# Reshaping a helical minibinder against a bacterial transcriptional regulator

The target is a DNA-binding transcriptional regulator from Eubacterium, and the chain shown may be one domain of it. The binder is an 83-residue helical minibinder. The structures below, and every gain, loss or tie in binding, are computational estimates, not measurements.

Target sequence: MDGEQRRREIMDVLRTTKAPVSGAFLGKKFHVSRQVIVQDIALIRANCPGIISTHRGYIMTQPAYVSRVFKVCHEPDQIEDELNRIVDAGARAVDVFVRHAIYGKIEAELNVFSRRDVRLFVDKVKNQGVKPLTDITGGEHYHTVEADSESILDEVEEALQSVGILIGVE

Starting design: SIRRELRERYDFFMPVQRSLARGGENASDRRRRLLEKMEELAERARALLSSDDESEENEREMRRLMEEMKPVVREAFKQMFTQ

Predicted starting complex, target first:
């Protein structure tokens, strides 16, 4: 198990456990020294606020997700690939919105967290939700994307840019 | 001008109505009622936009119509993505 995978699993333990988790417990669980666990916690804390050190161990407060708004433009048949790239990076597409000169922000919830959610969403909106964006904005729209860390959002940005649909980030 | 503002709102409103209507005969009662309301508002907009009437009363009706259209188009947009 490499260090990056171990750190992700440490975060999962802290998120699911309601009581403090000791460095000794984590060291035993992951077969590493307590000093390695201290280093892991320091690296996790650098990217993911909300871990509190107590005399009894480590506690994760309610995780603070980070978010970023991506402005994109694409053809209707690219929606599934777009959303899959977001969820494959480990992020969540929370909404879709457009900005209209007079109506302002007009939004709808998506709450797409997995490839299964993407497939269900695409099946629901097939032939319905994409043409108005083309007719109204030329295909431009926004997604609010949430993730556990800024590095996941950077990965989303790169993935959307790599297929030429990314217009801007807010 | 108030007439230009109404036309811009109408031009956004109509593609949304058309997209929502593609659900056809399987549409929920809630969606059908929304589409009926949208058609009522669209007819009122067409009547005002085709008229030469520049009266203060007509401008007040255009403003009232635009206020009615706003929450309706927002709800229709949401239903496009959540059905």
């Amino acid at each position: 198990m490499d260090g990056e995978q171990r750190r992700r699993e440490i975060m999962d333990v802290l998120r699911t456990t309601k009581a403090p988790v000791s460095g000794a417990f984590l060291g035993k669980k992951f077969h590493v020294s307590r000093q390695v666990i201290v280093q892991d916690i320091a690296l996790i804390r650098a990217n993911c606020p909300g871990i509190i050190s107590t005399h009894r161990g480590y506690i994760m407060t309610q995780p603070a997700y980070v978010s970023r708004v991506f402005k994109v433009c694409h053809e209707p048949d690219q929606i599934e690939d777009e959303l899959n790239r977001i969820v494959d990076a480990g992020a969540r597409a929370v909404d879709v919105f457009v900005r209209h000169a007079i109506y302002g922000k007009i939004e709808a919830e998506l709450n797409v967290f997995s490839r299964r959610d993407v497939r269900l969403f695409v099946d629901k909106v097939k032939n319905q939700g994409v043409k108005p964006l083309t007719d109204i904005t030329g295909g431009e729209h926004y997604h609010t994307v949430e993730a556990d860390s800024e590095s996941i959002l950077d990965e989303v940005e790169e993935a959307l840019q790599s297929v030429g649909i990314l217009i801007g980030v807010e | 001008s108030i007439r230009r503002e109404l036309r811009e709102r109408y031009d956004f409103f109509m593609p949304v109505q058309r997209s929502l209507a593609r659900g056809g005969e399987n549409a929920s009662d809630r969606r059908r009622r929304l589409l009926e309301k949208m058609e009522e508002l669209a007819e009122r907009a067409r009547a005002l936009l085709s008229s030469d009437d520049e009266s203060e009363e007509n401008e007040r009706e255009m403003r009232r119509l635009m206020e009615e259209m706003k929450p309706v188009v927002r709800e229709a947009f949401k239903q496009m993505f959540t059905q």

The site poses a mixed chemical problem. Target residues Val98, Ile106, Ala108, Leu133 and Ile136 offer a greasy surface, which rewards nonpolar side chains that cover it. Around them lie Ile102, the aromatic ring of Tyr103, and charged or polar residues such as Lys105, Glu107, Gln128 and Asp135. The binder meets this surface mainly with helices 1 and 3. Each mutant below is built on the working design, meaning the best design so far, and compared with it.

## Glu8Ile

The first mutant carries one edit, Glu8Ile, in binder helix 1. In the starting design, Glu8 rests against target Ile102, a charged side chain beside a nonpolar one.

For the Glu8Ile variant, the interface with the target is predicted to bind better, and the edit is carried forward. Ile8 still lies against Ile102. The likely reason is character rather than reach: a nonpolar side chain suits isoleucine better than a carboxylate does.

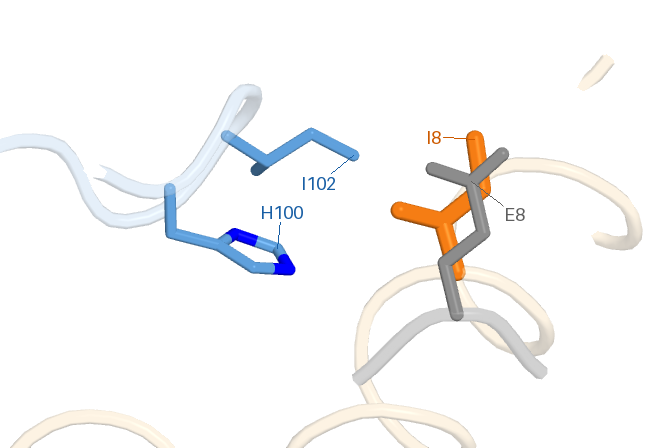
Close-up of Glu8Ile near target His100 and Ile102, with the old side chain gray, the new one orange and the target's residues blue. These views use one predicted model apiece and draw its polar contacts as dashes; the text goes by what most predictions agree on, which may be fewer bonds.

## Glu5Arg

One turn earlier on helix 1, binder Glu5 makes only slight contact with target Ile102. The edit Glu5Arg reverses its charge.

Affinity annotation (Glu5Arg): a predicted decline from the running best. The working design stays as it was. Arg5 touches Ile102 as lightly as Glu5 did. Elsewhere, the backbone of binder Arg9 gains a hydrogen bond to Tyr103, while Gly23 and Arg31 lose theirs to target Gln128. Those losses may contribute, but the contacts do not settle the cause.

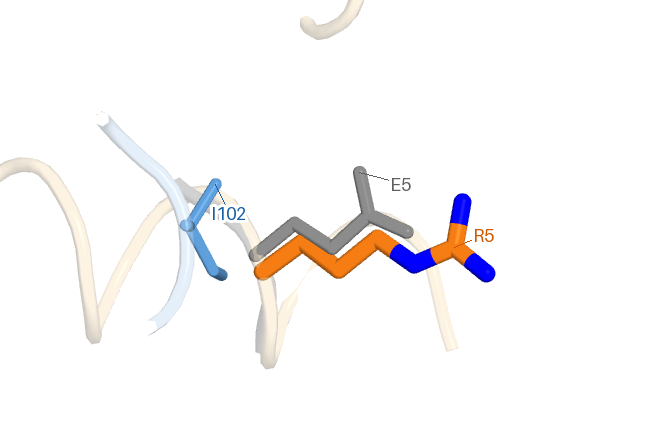
Close-up of Glu5Arg near target Ile102.

## Asp52Pro

Binder Asp52 sits in a loop, away from the target. The edit Asp52Pro replaces a charged residue with a rigid, nonpolar one.

For Asp52Pro, the predicted change in binding is none, so the edit is not kept. Pro52 also stays clear of the target. The model does show binder Arg74 gaining a salt bridge with target Glu107, yet no overall benefit is predicted. An edit this far from the interface plausibly has little direct influence on it.

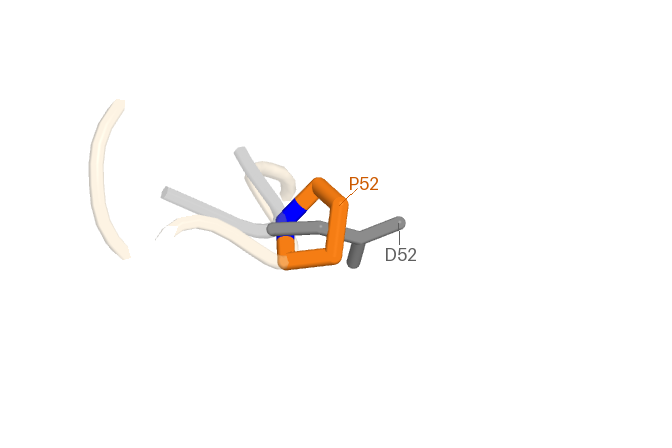
Close-up of Asp52Pro, with no target residue close enough to be drawn.

## Arg9Gly with Arg22Lys

This mutant makes two edits in helix 1. Binder Arg9 lies along target Ile102 and Tyr103. Arg22 rests on Gly129 and forms a salt bridge with Asp135. Arg9Gly removes a whole side chain, while Arg22Lys keeps the positive charge.

With Arg9Gly and Arg22Lys, the binder is expected to bind more tightly, and both edits join the working design. Gly9 now makes a hydrogen bond to Tyr103 through its backbone. Lys22 gives up the contact with Gly129 but keeps the salt bridge, as its charge would suggest. The gain belongs to the pair, since neither edit is tested alone.

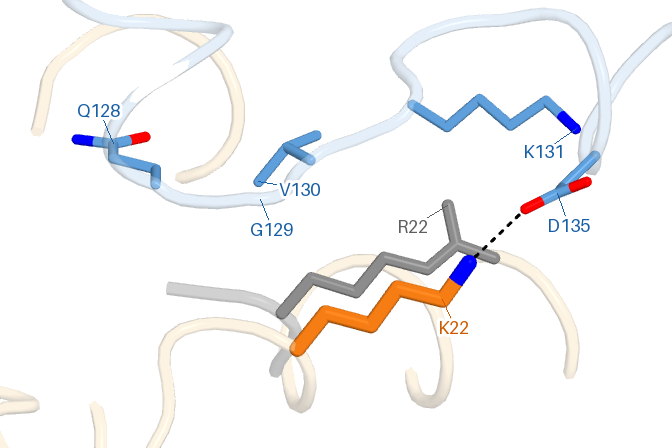
Close-up of Arg22Lys near target Gln128, Gly129, Val130, Lys131 and Asp135.

## Thr82Gln

Near the end of helix 3, binder Thr82 just grazes target Lys124. The edit Thr82Gln puts a longer polar side chain there.

For the Thr82Gln variant, the interface with the target is predicted to bind no differently, and the working design keeps Thr82. Gln82 makes no lasting contact with the target. The original touch was so slight that losing it probably costs little.

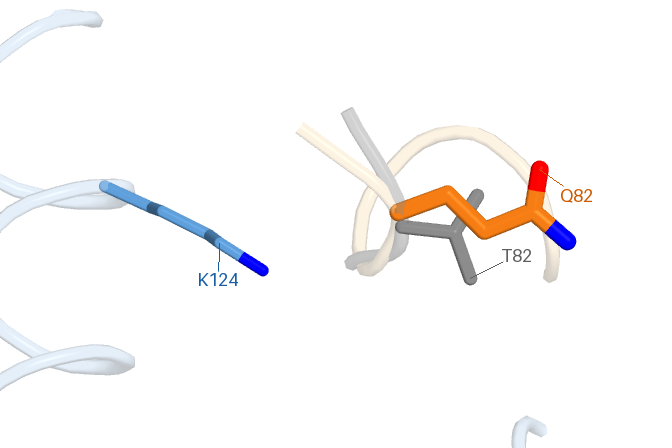
Close-up of Thr82Gln near target Lys124.

## Val73Glu with Lys78Gln

Both edits fall in helix 3. Binder Val73 lies against the side chain of target Tyr103, and Lys78 rests on Ala108. Val73Glu introduces a negative charge; Lys78Gln removes a positive one.

Affinity annotation (Val73Glu, Lys78Gln): a predicted decline from the running best. Neither edit is kept. Glu73 still meets Tyr103 and Gln78 still meets Ala108, so the change lies in chemistry rather than in partners. A charged group at position 73 may suit the tyrosine less well than valine, but the pair does not reveal which edit does the harm.

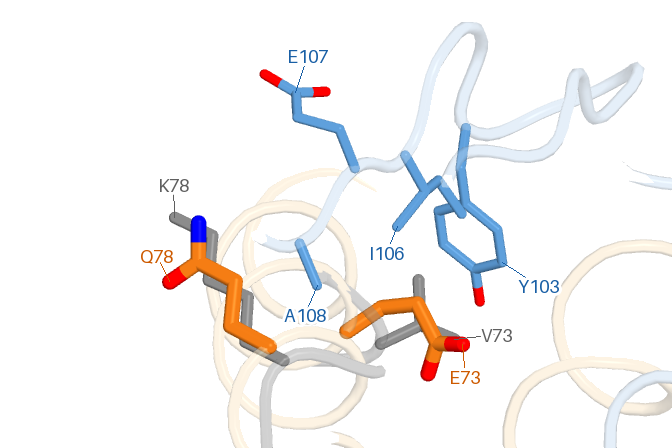
Close-up of Val73Glu and Lys78Gln near target Tyr103, Ile106, Glu107 and Ala108.

## Gly9Ala

Binder Gly9, already part of the working design, offers target Tyr103 a backbone hydrogen bond. The edit Gly9Ala adds a single methyl group.

For Gly9Ala, the predicted change in binding is none, and glycine stays. Ala9 keeps the hydrogen bond and also touches Ile102 and Tyr103. The added nonpolar surface is small, which may be why it brings no visible gain.

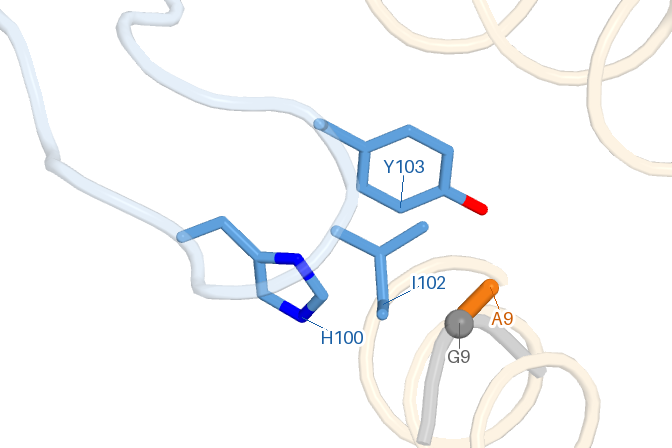
Close-up of Gly9Ala near target His100, Ile102 and Tyr103.

## Tyr10Lys with Gln79Asn

Binder Tyr10, in helix 1, brushes target Tyr103; Gln79, in helix 3, brushes Gln128. Tyr10Lys trades an aromatic ring for a charge, and Gln79Asn shortens a polar side chain.

With Tyr10Lys and Gln79Asn, the binder is expected to bind far less tightly, so the working design is unchanged. Both slight contacts vanish and the whole modelled pose shifts. Glu5 gains a backbone hydrogen bond to Tyr103, Pro15 meets Pro132 and Met66 meets Ile102. In exchange, Ile8 leaves Ile102, and Phe12 leaves Val98 and His100. Losing that nonpolar contact may account for part of the drop, but the edits cannot be separated.

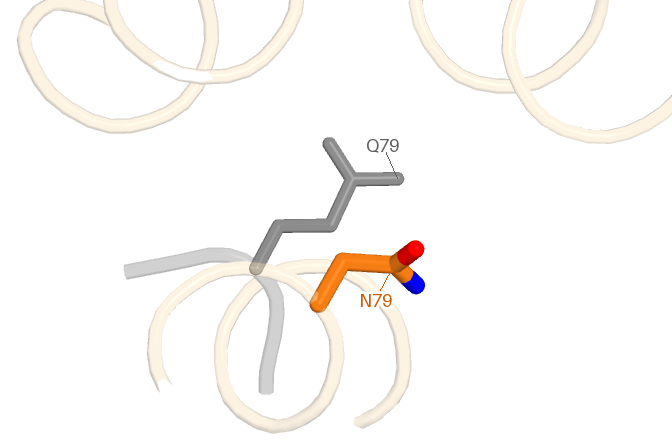
Close-up of Gln79Asn, with no target residue close enough to be drawn.

## Gln83Met

Binder Gln83, the final residue, makes a hydrogen bond to target Gln128 through its backbone. The edit Gln83Met changes only the side chain, from polar to nonpolar.

For the Gln83Met variant, the interface with the target is predicted to bind no differently, and Gln83 remains. Met83 makes the same backbone hydrogen bond, which does not depend on side-chain polarity.

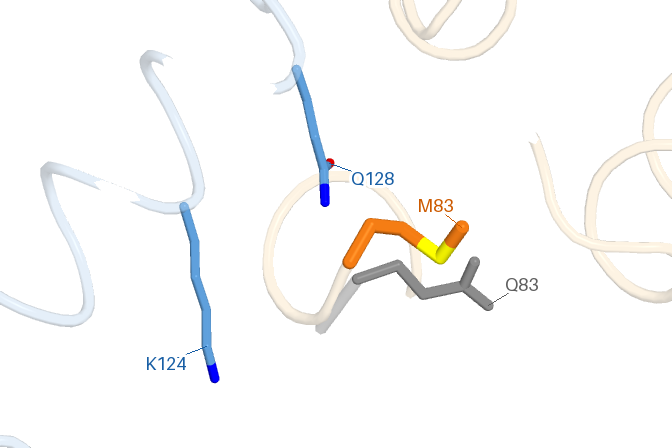
Close-up of Gln83Met near target Lys124 and Gln128.

## Lys22Tyr with Met80Ile

Binder Lys22 holds its salt bridge with target Asp135, while Met80, in helix 3, covers Val130, Pro132 and Ile136. Lys22Tyr swaps charge for an aromatic ring, and Met80Ile swaps a flexible nonpolar chain for a branched one.

Affinity annotation (Lys22Tyr, Met80Ile): no predicted departure from the running best. Neither edit is adopted. Tyr22 loses the salt bridge but lies against Gln128 and Gly129; Ile80 only skims Val125 and Leu133. Phe12 gains Leu133, Pro15 and Arg18 both gain Pro132, and Val16 loses Ile136. These gains and losses may roughly cancel.

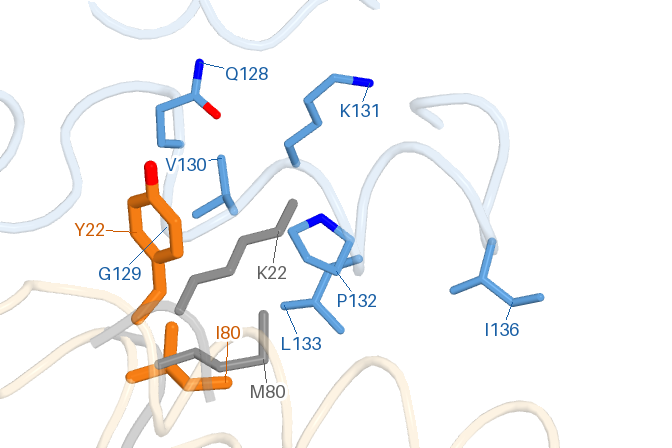
Close-up of Lys22Tyr and Met80Ile near target Gln128, Gly129, Val130, Lys131, Pro132, Leu133 and Ile136.

## Arg74His

In helix 3, the side chain of binder Arg74 hydrogen-bonds to the backbone of target Tyr103 and Lys105. The edit Arg74His provides a shorter side chain that can still hydrogen-bond.

For Arg74His, the predicted change in binding is none, and arginine stays. His74 keeps the bond to the backbone of Tyr103, loses the one to Lys105, and rests against Ile106. The new contact may make up for the lost bond.

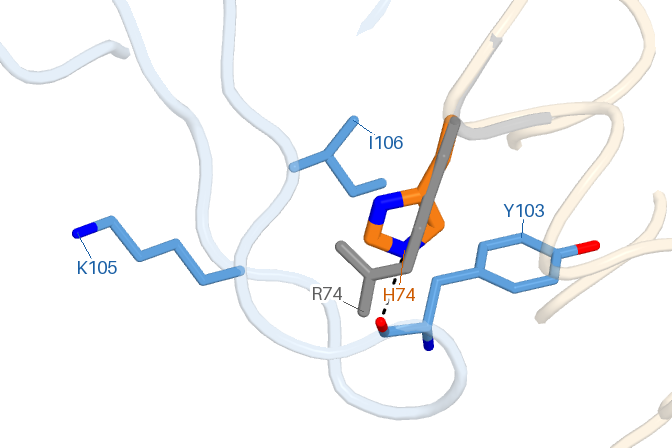
Close-up of Arg74His near target Tyr103, Lys105 and Ile106.

## Arg31Trp

Binder Arg31, in helix 2, makes a fleeting contact with target Gln128. The edit Arg31Trp substitutes a large aromatic residue.

With Arg31Trp, the binder is expected to bind just as tightly, and the working design keeps Arg31. Trp31 finds no stable partner on the target. Bulk presumably helps little where there is nothing for it to cover.

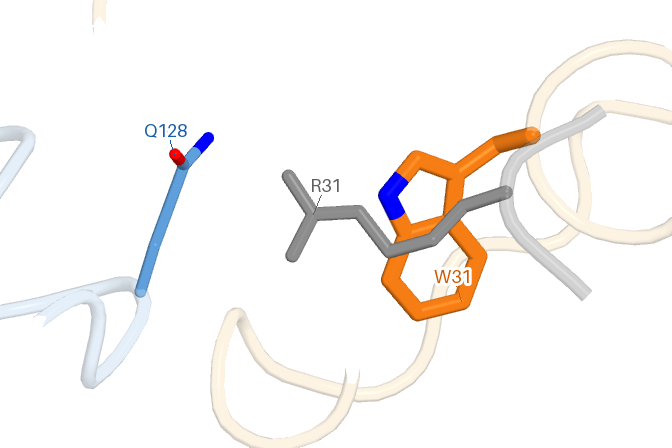
Close-up of Arg31Trp near target Gln128.

## Phe12His with Arg74Glu

Binder Phe12, in helix 1, touches five target residues: Val98, His100, Tyr103, Ile106 and Ile136. Arg74 bonds to the backbone of Tyr103 and Lys105. Phe12His makes the first position more polar, and Arg74Glu reverses the charge of the second.

For the Phe12His and Arg74Glu variant, the interface with the target is predicted to bind far worse, and both edits are dropped. His12 hydrogen-bonds to His100 but otherwise meets only His100 and Ile136. Glu74 rests on Ile106, with its negative charge close to that of Glu107. Val16 gains Leu133, Ser19 a hydrogen bond to the backbone of Gly129, and Met69 Tyr103; Pro15 and Val16 lose Ile136, and Phe77 loses Val98. Lost nonpolar cover and charge repulsion are both plausible causes, and the pair does not separate them.

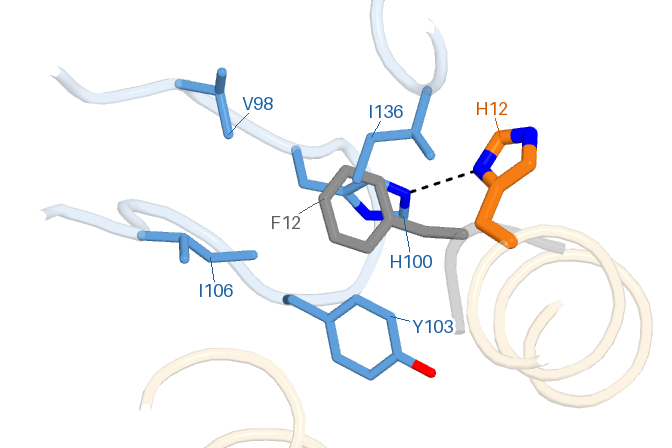
Close-up of Phe12His near target Val98, His100, Tyr103, Ile106 and Ile136.

## Phe12Leu with Phe77Leu

Here both edits keep the side chain nonpolar but make it smaller and remove the ring. Binder Phe12 has the five partners just described. Phe77, in helix 3, covers target Val98, Ile106, Glu107, Ala108 and Leu133.

Affinity annotation (Phe12Leu, Phe77Leu): a large predicted decline from the running best. Both phenylalanines stay. Leu12 keeps His100, Tyr103 and Ile136; Leu77 keeps only Ile106 and Leu133. Pro15 also loses Ile136, Lys78 loses Ala108 and Met80 loses Pro132. Being nonpolar seems not to be enough when the side chain covers less, though the pair hides each edit's share.

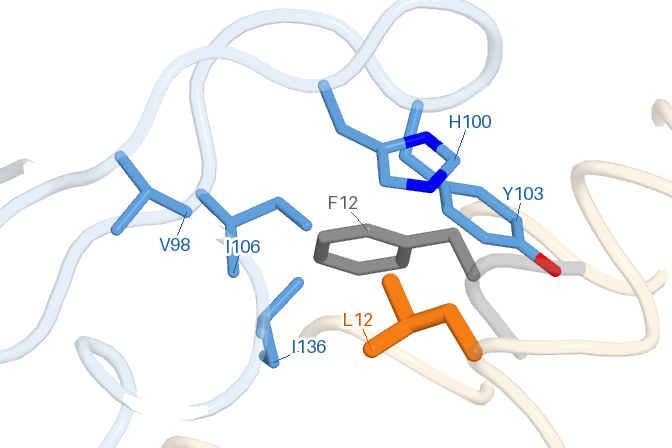
Close-up of Phe12Leu near target Val98, His100, Tyr103, Ile106 and Ile136.

## Phe77Val

This mutant changes binder Phe77 alone, with the same five target partners at stake. The edit Phe77Val leaves a small, branched nonpolar side chain.

For Phe77Val, the predicted change in binding is a decrease, and phenylalanine is retained. Val77 reaches only Ile106 and Leu133, while Lys78 again loses Ala108 and Met80 loses Pro132. With no second edit involved, the decline points to position 77 itself, where valine is probably too small to cover the surface.

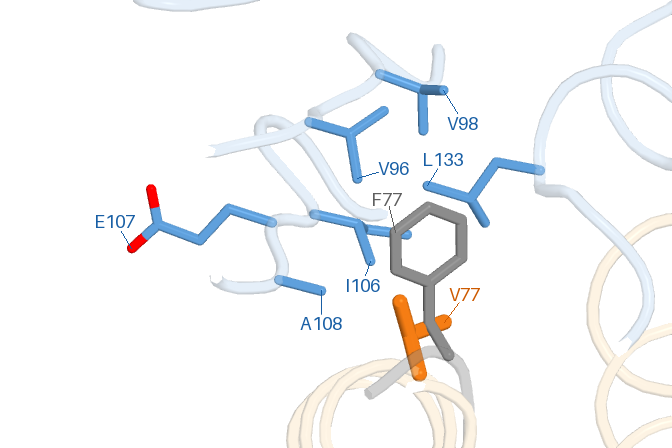
Close-up of Phe77Val near target Val96, Val98, Ile106, Glu107, Ala108 and Leu133.

## The overall best design

The overall best is the working design that combines Glu8Ile, Arg9Gly and Arg22Lys. It is predicted to bind far better than the starting design, and its modelled interface is a confident one.

Final design: SIRRELRIGYDFFMPVQRSLAKGGENASDRRRRLLEKMEELAERARALLSSDDESEENEREMRRLMEEMKPVVREAFKQMFTQ

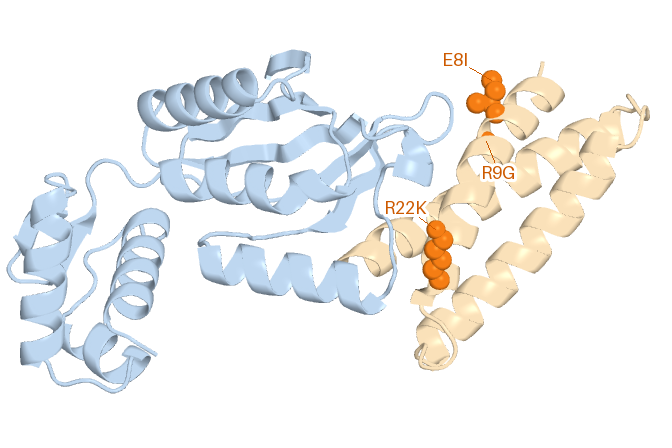
The whole final complex, with the target pale blue, the binder pale orange and the side chains that differ from the start shown as orange spheres.

## What this target wants from a binder

The predictions favor large aromatic side chains over the greasy surface. The clearest case is binder position 77, where phenylalanine spans Val98 to Leu133 and valine alone costs binding. Position 12 appears to want phenylalanine too, but histidine and leucine were tried there only alongside other edits.

Beside Ile102, the predictions favor a nonpolar residue at position 8. At position 9, glycine and alanine serve equally well, and both offer Tyr103 a backbone hydrogen bond. Position 73 probably suits valine better than a charged residue, though that evidence comes from a pair.

Polar groups have their place at the edges. Position 74 favors a side chain that can hydrogen-bond to the backbone of Tyr103, and arginine and histidine are predicted to be equivalent. A negative charge there, near Glu107, looks risky, again on paired evidence. Lysine at position 22 pairs with Asp135, but that salt bridge may be replaceable, since tyrosine matched it when combined with Met80Ile. At position 5, glutamate is favored over arginine for reasons the contacts leave open.

Positions 31, 52, 82 and 83 tolerate the edits tried, so they seem to offer freedom rather than affinity. What the predictions advise against is shrinking the aromatic residue at position 77, and, with less certainty, changing Tyr10 and Gln79 together.